# Lab notebook: nanobody variants against the endoribonuclease Cas2

The target was Cas2, a bacterial CRISPR-associated endoribonuclease, and the binder was a nanobody. Both are numbered sequentially along the chains shown.

Target sequence: MTYIISYDIKKDKKRNKISKILEEYGQRLQYSVFICQVPKKELYNILLRMNPIIDKNTDSILIIPINLSKMEIIGTVKIDILTNNDNYIL

Starting nanobody: QVQLQESGGGLVQPGGSLRLSCAASGSTVRGNAVGWYRQAPGKQREPVAISLSADDTDYAEPVKGRFTISRDNAQNKVYLQMNSLKPEDTAVYYCWLIEDRNLPVSWGQGTQVTVSS

This is the structural model for those sequences.
């Protein structure tokens, strides 16, 4: 299953810890946006590792299941795990 | 509000067994992901066991073959049967629950397991 994981984390040290966790499971697409292709059990492991780091009053994490075939990219970013010939915009 | 209460921890000799119990309220064990993790003194927390359903479980390598996660949907409880315990299993054990529609993790307060001569 493929997920877009986006985060908005106020404190730099916490944000860096979240980023390092997500680098273990996926690829950074944008400054605070990752794509992860993982089984659901592995998504739960990611959630369990991130949960104690975030401050629920100031921080947020968005997790979106996606269909890779419907994803569109503008710019030159390459996604190593994707073979998608639909709707590329340069 | 989801609440989780662990019990069943204690002091046990190497090679012994313990059964941990986790009582849930405010949500159901049926239909949700549940599991256990542990934290030893001075170490990072680590996963122990996960159950997505009665037939869909997984275990961390150090505990495979020795620990078994199970559910009692009627009593709304999760169990961890721990056999052949070793000193390195000494830790605080926490149960957790993740509701499918609300991905925030709910945790228990933990129960101490101590394995020593």
């Amino acid at each position: 299953m493929t997920y877009i994981i986006s985060y908005d984390i106020k404190k730099d040290k916490k944000r860096n810890k979240i980023s390092k966790i997500l680098e273990e499971y996926g690829q950074r697409l944008q400054y605070s946006v990752f794509i992860c292709q993982v089984p659901k059990k592995e998504l739960y492991n990611i959630l369990l590792r991130m949960n104690p780091i975030i401050d629920k009053n100031t921080d947020s994490i968005l997790i979106i299941p996606i269909n890779l075939s419907k994803m569109e990219i503008i710019g030159t970013v390459k996604i190593d795990i994707l073979t998608n010939n639909d709707n590329y915009i340069l | 509000q989801v609440q989780l209460q662990e019990s069943g921890g204690g002091l046990v000799q190497p090679g012994g067994s313990l059964r941990l119990s986790c009582a849930a309220s405010g949500s159901t064990v049926r239909g949700n992901a549940v599991g256990w993790y542990r934290q030893a003194p001075g170490k990072q927390r680590e996963p122990v066991a996960i159950s997505l359903s009665a037939d869909d479980t997984d275990y961390a390598e150090p505990v495979k073959g020795r620990f078994t996660i199970s559910r009692d949907n009627a009593q709304n409880k999760v169990y961890l049967q721990m056999n052949s315990l070793k000193p390195e299993d000494t830790a605080v054990y926490y149960c957790w629950l993740i509701e499918d529609r609300n991905l925030p993790v709910s945790w228990g307060q933990g129960t101490q397991v101590t394995v020593s001569s």

Nothing here was measured: structures and outcomes alike were computed, with the effect of each change inferred from how a structure prediction model scored the interface.

## p.Arg30Glu

The starting nanobody was the first incumbent. This change reversed a charge in CDR1, at a residue whose contacts could not be read because the model gave the incumbent no trustworthy placement on Cas2. It was computed to be neutral, and the incumbent stayed. Glu30 had no lasting contact with the target, which probably explains why the swap mattered so little.

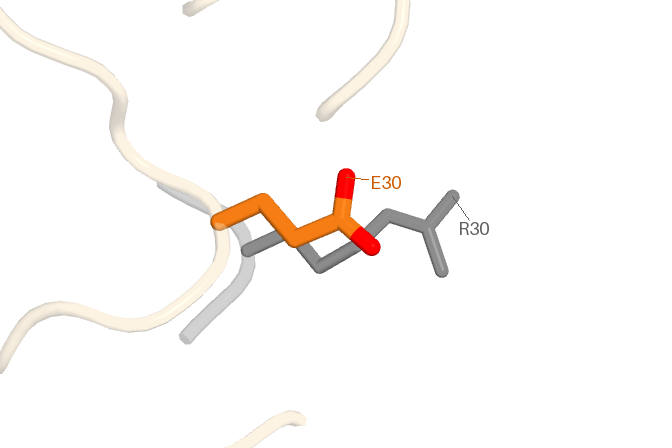
Close-up of p.Arg30Glu, old side chain gray and new one orange, with no target residue (blue) close enough to be drawn. Here and below, any dashes link polar atoms that lie close in one sampled model; the description keeps to bonds found in a majority of the models.

## p.Asp56Tyr with p.Trp96Val

One change put an aromatic ring in CDR2 in place of an acid; the other replaced a large CDR3 aromatic with a small aliphatic side chain. Neither old residue had a dependable contact to report. The pair was computed to be unfavorable, so the incumbent was kept. The variant was not placed reliably either, and the loss cannot be assigned to one change or explained by contacts.

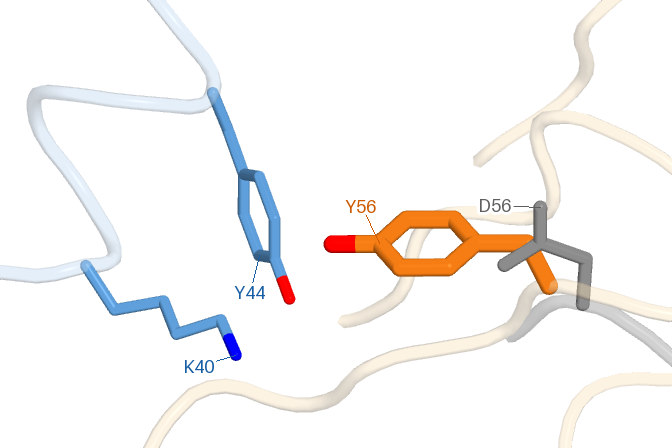
Close-up of p.Asp56Tyr, with the old binder laid onto the new pose and target residues Lys40 and Tyr44 drawn.

## p.Val105Tyr

Val105 sits late in CDR3, and its surroundings in the incumbent were still undefined. Tyrosine there brought a much larger, aromatic side chain. No real difference was predicted, and the incumbent stood. With both placements uncertain, the result said little about what position 105 needed.

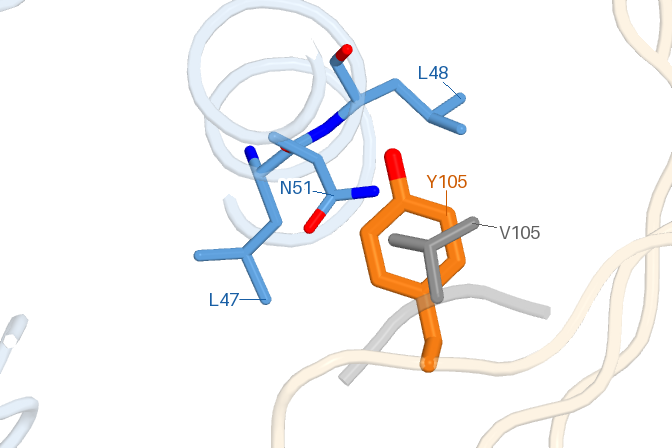
Close-up of p.Val105Tyr, with target residues Leu47, Leu48 and Asn51 drawn.

## p.Asp56Thr

Here Asp56 was changed alone, its negative charge giving way to a small, neutral hydroxyl side chain. The old residue again had no contact that could be trusted. The variant was a predicted loss and was set aside. Thr56 was no better defined, so the interface offered no explanation.

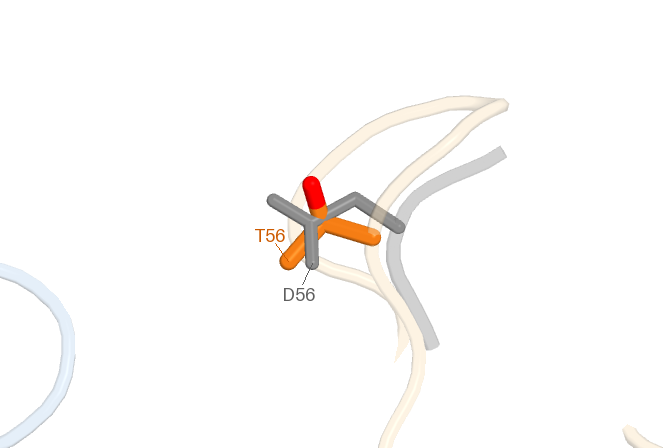
Close-up of p.Asp56Thr, with the old binder laid onto the new pose and no target residue close enough to be drawn.

## p.Asp56Val with p.Asp58Ser

Both changes removed acids from CDR2, one for an aliphatic side chain and one for a small polar one. Neither aspartate had a readable partner in the incumbent. Together they were computed to be unfavorable, and the incumbent remained. Cas2 is rich in lysine, so giving up two negative charges may have hurt, but without a reliable placement that is only a guess.

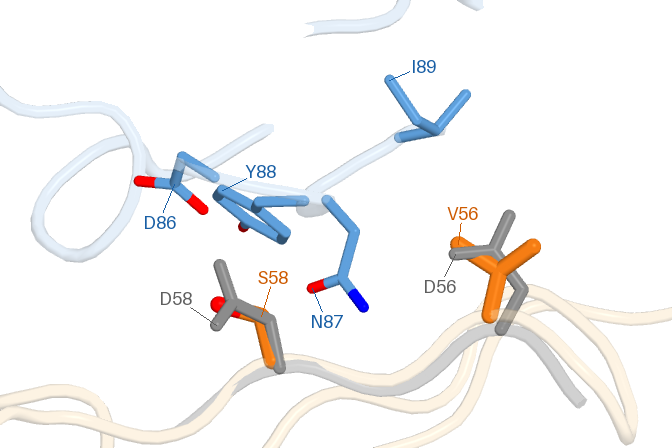
Close-up of p.Asp58Ser and p.Asp56Val, with the old binder laid onto the new pose and target residues Asp86, Asn87, Tyr88 and Ile89 drawn.

## p.Pro104Arg

In CDR3, a rigid proline was exchanged for a long, positively charged arginine. Pro104 had no interpretable contact beforehand. A large predicted gain followed, and the variant became the incumbent, carrying Arg104 forward. Arg104 itself held no lasting contact with Cas2, so the gain did not come from a visible new bond. An indirect effect on the loop is possible, but the contacts do not show one.

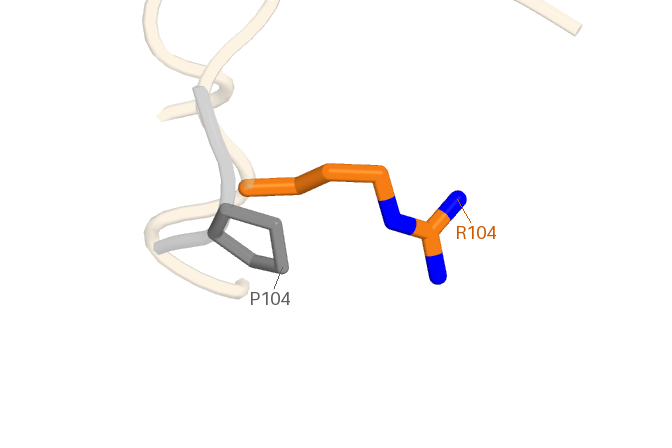
Close-up of p.Pro104Arg, with no target residue close enough to be drawn.

## p.Val105Leu

With contacts now readable, Val105 lay against target Asn51. Leucine kept the position aliphatic but made it larger. This was a predicted loss, and valine was retained. Leu105 still met Asn51 and added Leu48, while the binder's Leu103 gained Leu43. More contact did not mean a better result; the extra bulk may have fitted poorly.

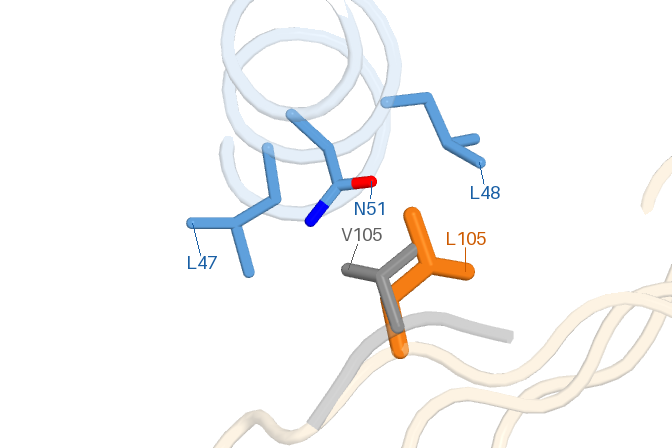
Close-up of p.Val105Leu, with target residues Leu47, Leu48 and Asn51 drawn.

## p.Asp58Ser with p.Trp96Pro

Asp58 in CDR2 rested against target Lys41, and Trp96 in CDR3 against Leu48. The two changes removed an acid and an aromatic ring. The variant was computed to be strongly unfavorable, leaving the incumbent in place. Ser58 and Pro96 kept those same neighbors, and Tyr37 even gained a hydrogen bond to Asn45, while Leu103 reached Tyr44 and Val105 reached Leu48. Ile98, however, lost Leu47. Proline's smaller, non-aromatic surface may have served Leu48 less well, though the pair cannot be separated.

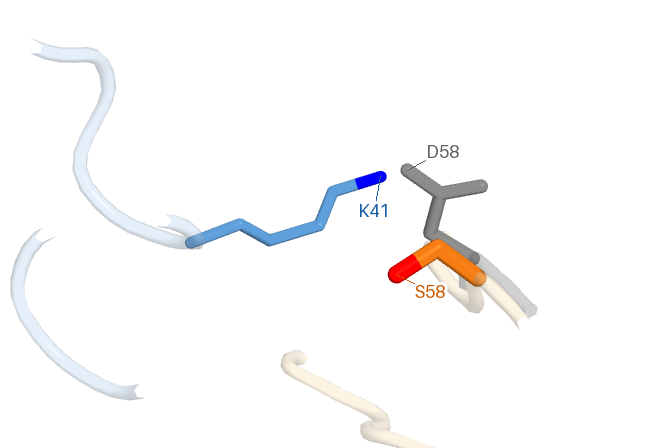
Close-up of p.Asp58Ser, with target residue Lys41 drawn.

## p.Asp100Ser with p.Leu103His

Both changes fell in CDR3. Asp100 formed a salt bridge with target Lys40 and a hydrogen bond to Tyr44; Leu103 nestled against Leu47 and Ile63. Replacing them with serine and histidine was a predicted loss, and neither was adopted. Ser100 made only a faint contact with Tyr44, and His103 kept Leu47 but not Ile63. Losing a charge pair and some greasy contact plausibly explains the result, with the shares unknown.

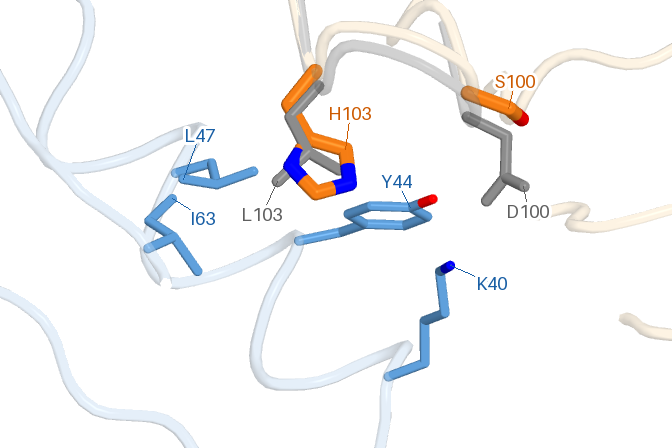
Close-up of p.Leu103His and p.Asp100Ser, with target residues Lys40, Tyr44, Leu47 and Ile63 drawn.

## p.Arg30Glu, on the current incumbent

The CDR1 charge reversal was repeated, now with Arg104 present. Arg30 had no enduring contact with Cas2. The outcome was computed to be essentially unchanged, so the incumbent stayed as it was. Glu30 found no partner either; elsewhere, Leu103 picked up Tyr44 while Ile98 let go of Leu47. A side chain away from the interface would be expected to have little effect.

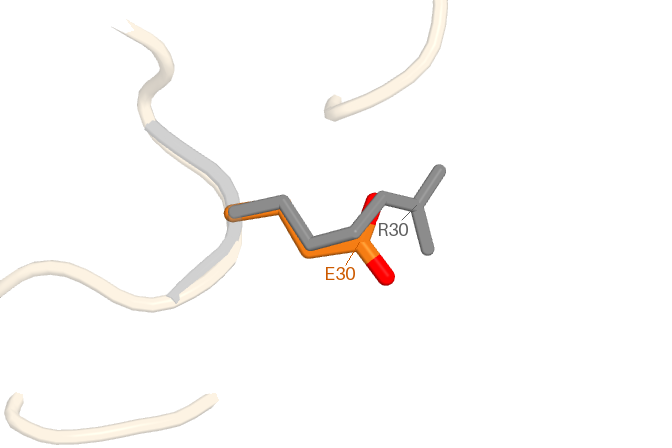
Close-up of p.Arg30Glu, with no target residue close enough to be drawn.

## p.Ala33Gly with p.Arg101Ser

Ala33, in CDR1, leaned on target Tyr44, whereas Arg101, in CDR3, had no persistent contact. One change removed a methyl group, the other a long positive side chain. The variant was a plain predicted gain and became the incumbent, so Gly33 and Ser101 joined Arg104. Gly33 only grazed Tyr44, Ser101 still touched nothing consistently, and Trp96 now met Tyr44 as well. That added aromatic contact may have helped, but which change produced it is unresolved.

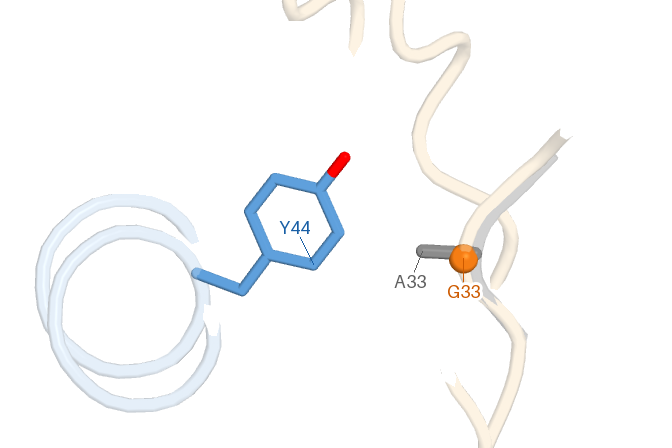
Close-up of p.Ala33Gly, with target residue Tyr44 drawn.

## p.Leu103Val

Leu103 in CDR3 was in contact with target Leu47 and Ile63. Valine is also greasy, but shorter. The change was computed to be unfavorable and was not kept. Val103 held Leu47 but lost Ile63, and neighboring Val105 lost Leu47. The shorter side chain probably filled this hydrophobic patch less completely.

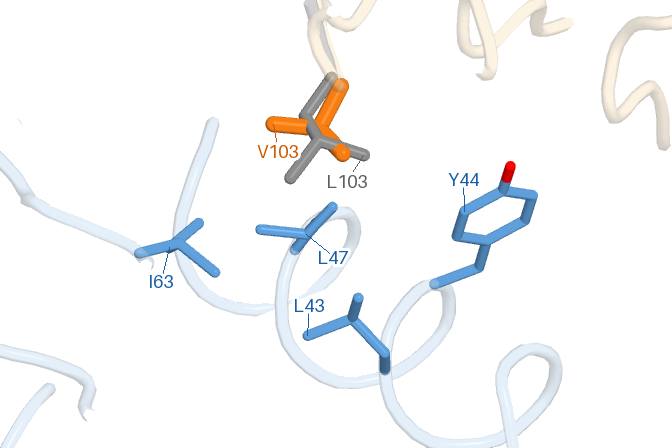
Close-up of p.Leu103Val, with target residues Leu43, Tyr44, Leu47 and Ile63 drawn.

## p.Ile98Met

Ile98, in the middle of CDR3, touched target Tyr44, Leu47 and Leu48. Methionine offered a longer, more flexible hydrophobic side chain. A large predicted loss resulted, and isoleucine remained. Met98 kept all three neighbors; Val105 merely traded Leu47 for Leu48. The contacts therefore do not account for so large a drop, though a different side-chain shape may have mattered.

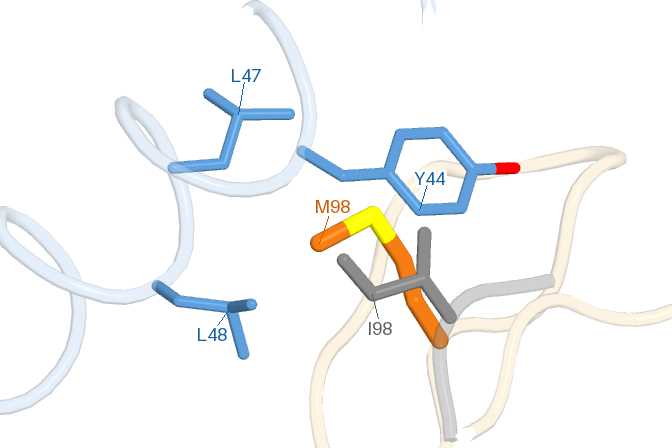
Close-up of p.Ile98Met, with target residues Tyr44, Leu47 and Leu48 drawn.

## p.Ile98Val with p.Leu103Ile

These were two conservative swaps at greasy CDR3 positions: Ile98 against target Tyr44, Leu47 and Leu48, and Leu103 against Leu47 and Ile63. Together they were computed to be strongly unfavorable, and the incumbent held. Val98 lost Leu47, while Ile103 made only slight contact with Leu47 and Ile63. Poorer hydrophobic packing is the likely reason, without a way to divide the blame.

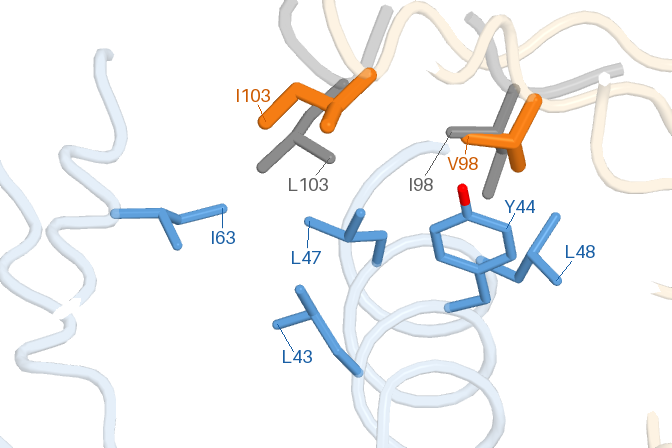
Close-up of p.Ile98Val and p.Leu103Ile, with target residues Leu43, Tyr44, Leu47, Leu48 and Ile63 drawn.

## p.Trp96Asp

Trp96 in CDR3 lay against target Tyr44 and Leu48. Aspartate replaced its broad aromatic surface with a small negative charge. The predicted loss was large, and tryptophan was kept. The model no longer placed the binder dependably, so no new contacts could be read. An acid is a poor substitute for an aromatic beside a leucine, which fits the outcome.

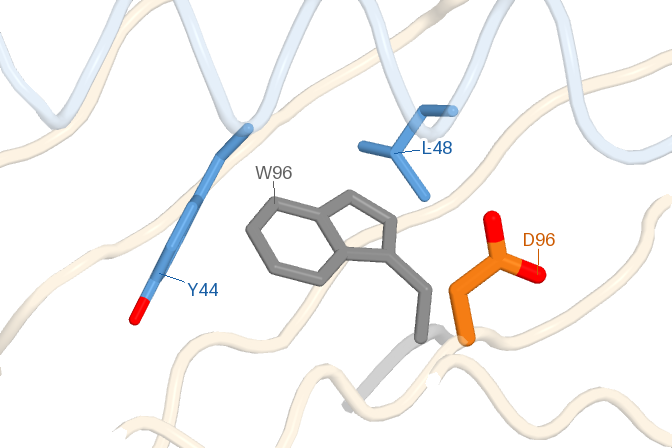
Close-up of p.Trp96Asp, with target residues Tyr44 and Leu48 drawn.

## p.Asp100Pro

Asp100 still held its salt bridge with target Lys40 and its hydrogen bond to Tyr44. Proline's side chain can supply neither. The change was a predicted loss and went no further. Pro100 only skimmed Lys40 and Tyr44, and a new hydrogen bond from Tyr37 to the backbone of Asn45 did not make up the difference. Loss of the charge pair is the probable cause.

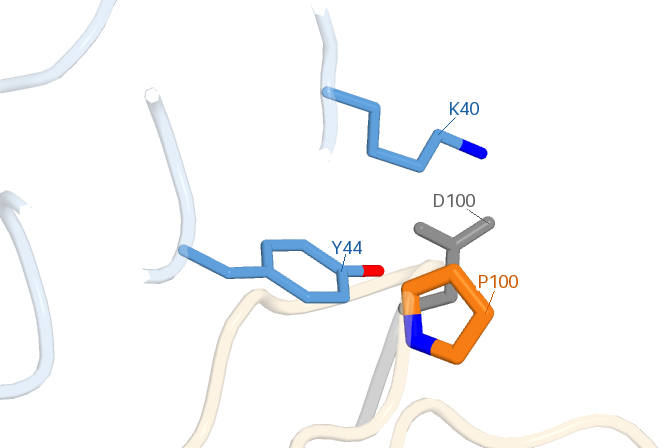
Close-up of p.Asp100Pro, with target residues Lys40 and Tyr44 drawn.

## p.Leu103Glu

At the CDR3 position facing target Leu47 and Ile63, leucine gave way to a charged glutamate. This was computed to be strongly unfavorable, so Leu103 stayed. The predicted pose shifted: Glu103 had just marginal contact with Leu43 and Tyr44, and Val105 lost Leu47. A negative charge would be expected to sit badly on such a greasy patch.

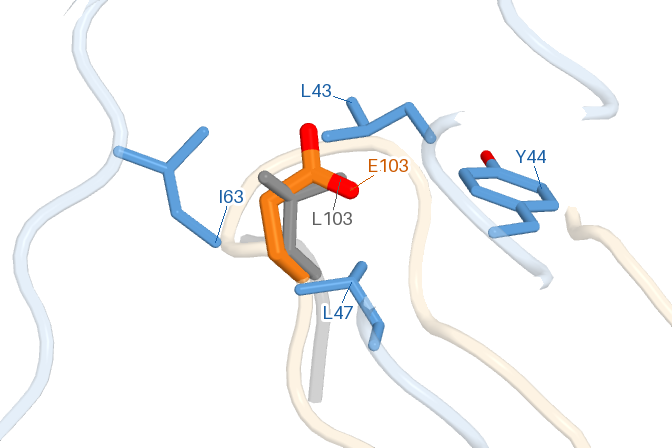
Close-up of p.Leu103Glu, with target residues Leu43, Tyr44, Leu47 and Ile63 drawn.

## p.Asp56Asn

Asp56 returned for testing, now in an incumbent where its CDR2 surroundings could be read; it had no stable contact with Cas2. Asparagine kept the size and polarity but dropped the charge. The result was computed to be level with the incumbent, which was retained. Asn56 also lacked a lasting partner, consistent with a minor role for the charge here.

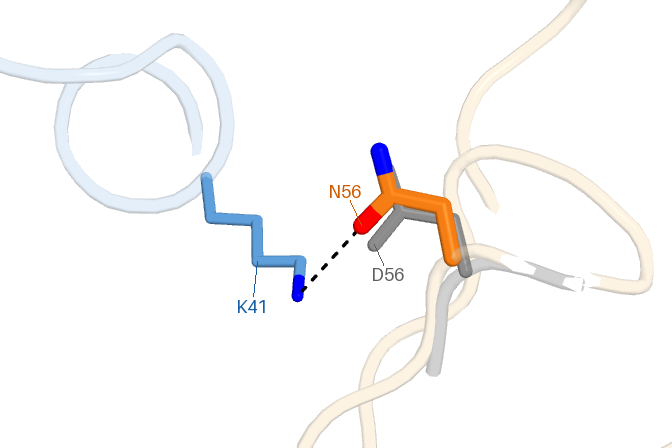
Close-up of p.Asp56Asn, with target residue Lys41 drawn.

## p.Ile98Val with p.Asp100Asn

Ile98 touched target Tyr44, Leu47 and Leu48, while Asp100 paired with Lys40 and hydrogen-bonded to Tyr44. The variant trimmed the first and neutralized the second. It was a large predicted loss, and neither change was carried forward. Val98 kept only Tyr44; Asn100 hydrogen-bonded to both Lys40 and Tyr44 but had no charge for a salt bridge. Reduced packing and the missing charge may both have contributed.

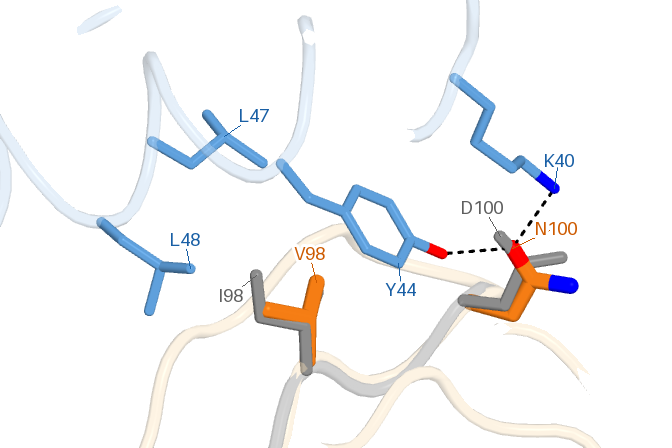
Close-up of p.Ile98Val and p.Asp100Asn, with target residues Lys40, Tyr44, Leu47 and Leu48 drawn.

## The best design

The final incumbent carried p.Ala33Gly, p.Arg101Ser and p.Pro104Arg. It was computed to be far more favorable than the starting nanobody, with moderate confidence in its predicted interface.

Final nanobody: QVQLQESGGGLVQPGGSLRLSCAASGSTVRGNGVGWYRQAPGKQREPVAISLSADDTDYAEPVKGRFTISRDNAQNKVYLQMNSLKPEDTAVYYCWLIEDSNLRVSWGQGTQVTVSS

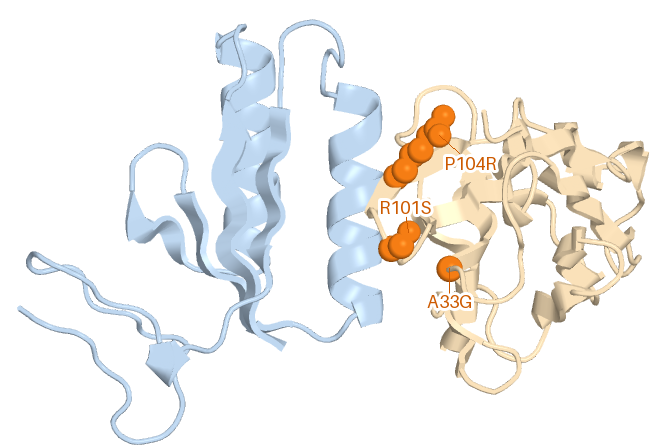
The whole final complex, with the target pale blue, the binder pale orange, and side chains that differ from the start as orange spheres.

## What this target wants from a binder

The predictions favored a greasy CDR3 surface against target Tyr44, Leu47, Leu48 and Ile63, with an acid at its edge for Lys40. Position 103 favored leucine: valine alone was worse and glutamate much worse. Position 98 favored isoleucine, since even methionine brought a large loss. Position 96 favored tryptophan, and aspartate there was especially costly. At 105, valine was preferred to the bulkier leucine once the pose was readable.

Asp100 appeared to matter for its charge. Proline alone was unfavorable, and serine and asparagine fared poorly too, though only alongside other changes. In CDR2, Ile50 and Leu52 lay near Lys41 and Tyr44, and Asp58 near Lys41; the first two were never varied, and Asp58 only in pairs, so their importance is unproven. The same caution covers Tyr37 and Trp107, framework residues that touched Leu48.

Away from direct contact, position 30 tolerated either charge. Position 56 accepted asparagine but not threonine, for reasons the contacts leave open. Arg104 brought a large predicted gain without touching Cas2 lastingly, and Gly33 with Ser101 helped only as a pair. The predictions advise against placing charge on the leucine patch, trimming its greasy side chains, or giving up the acid facing Lys40.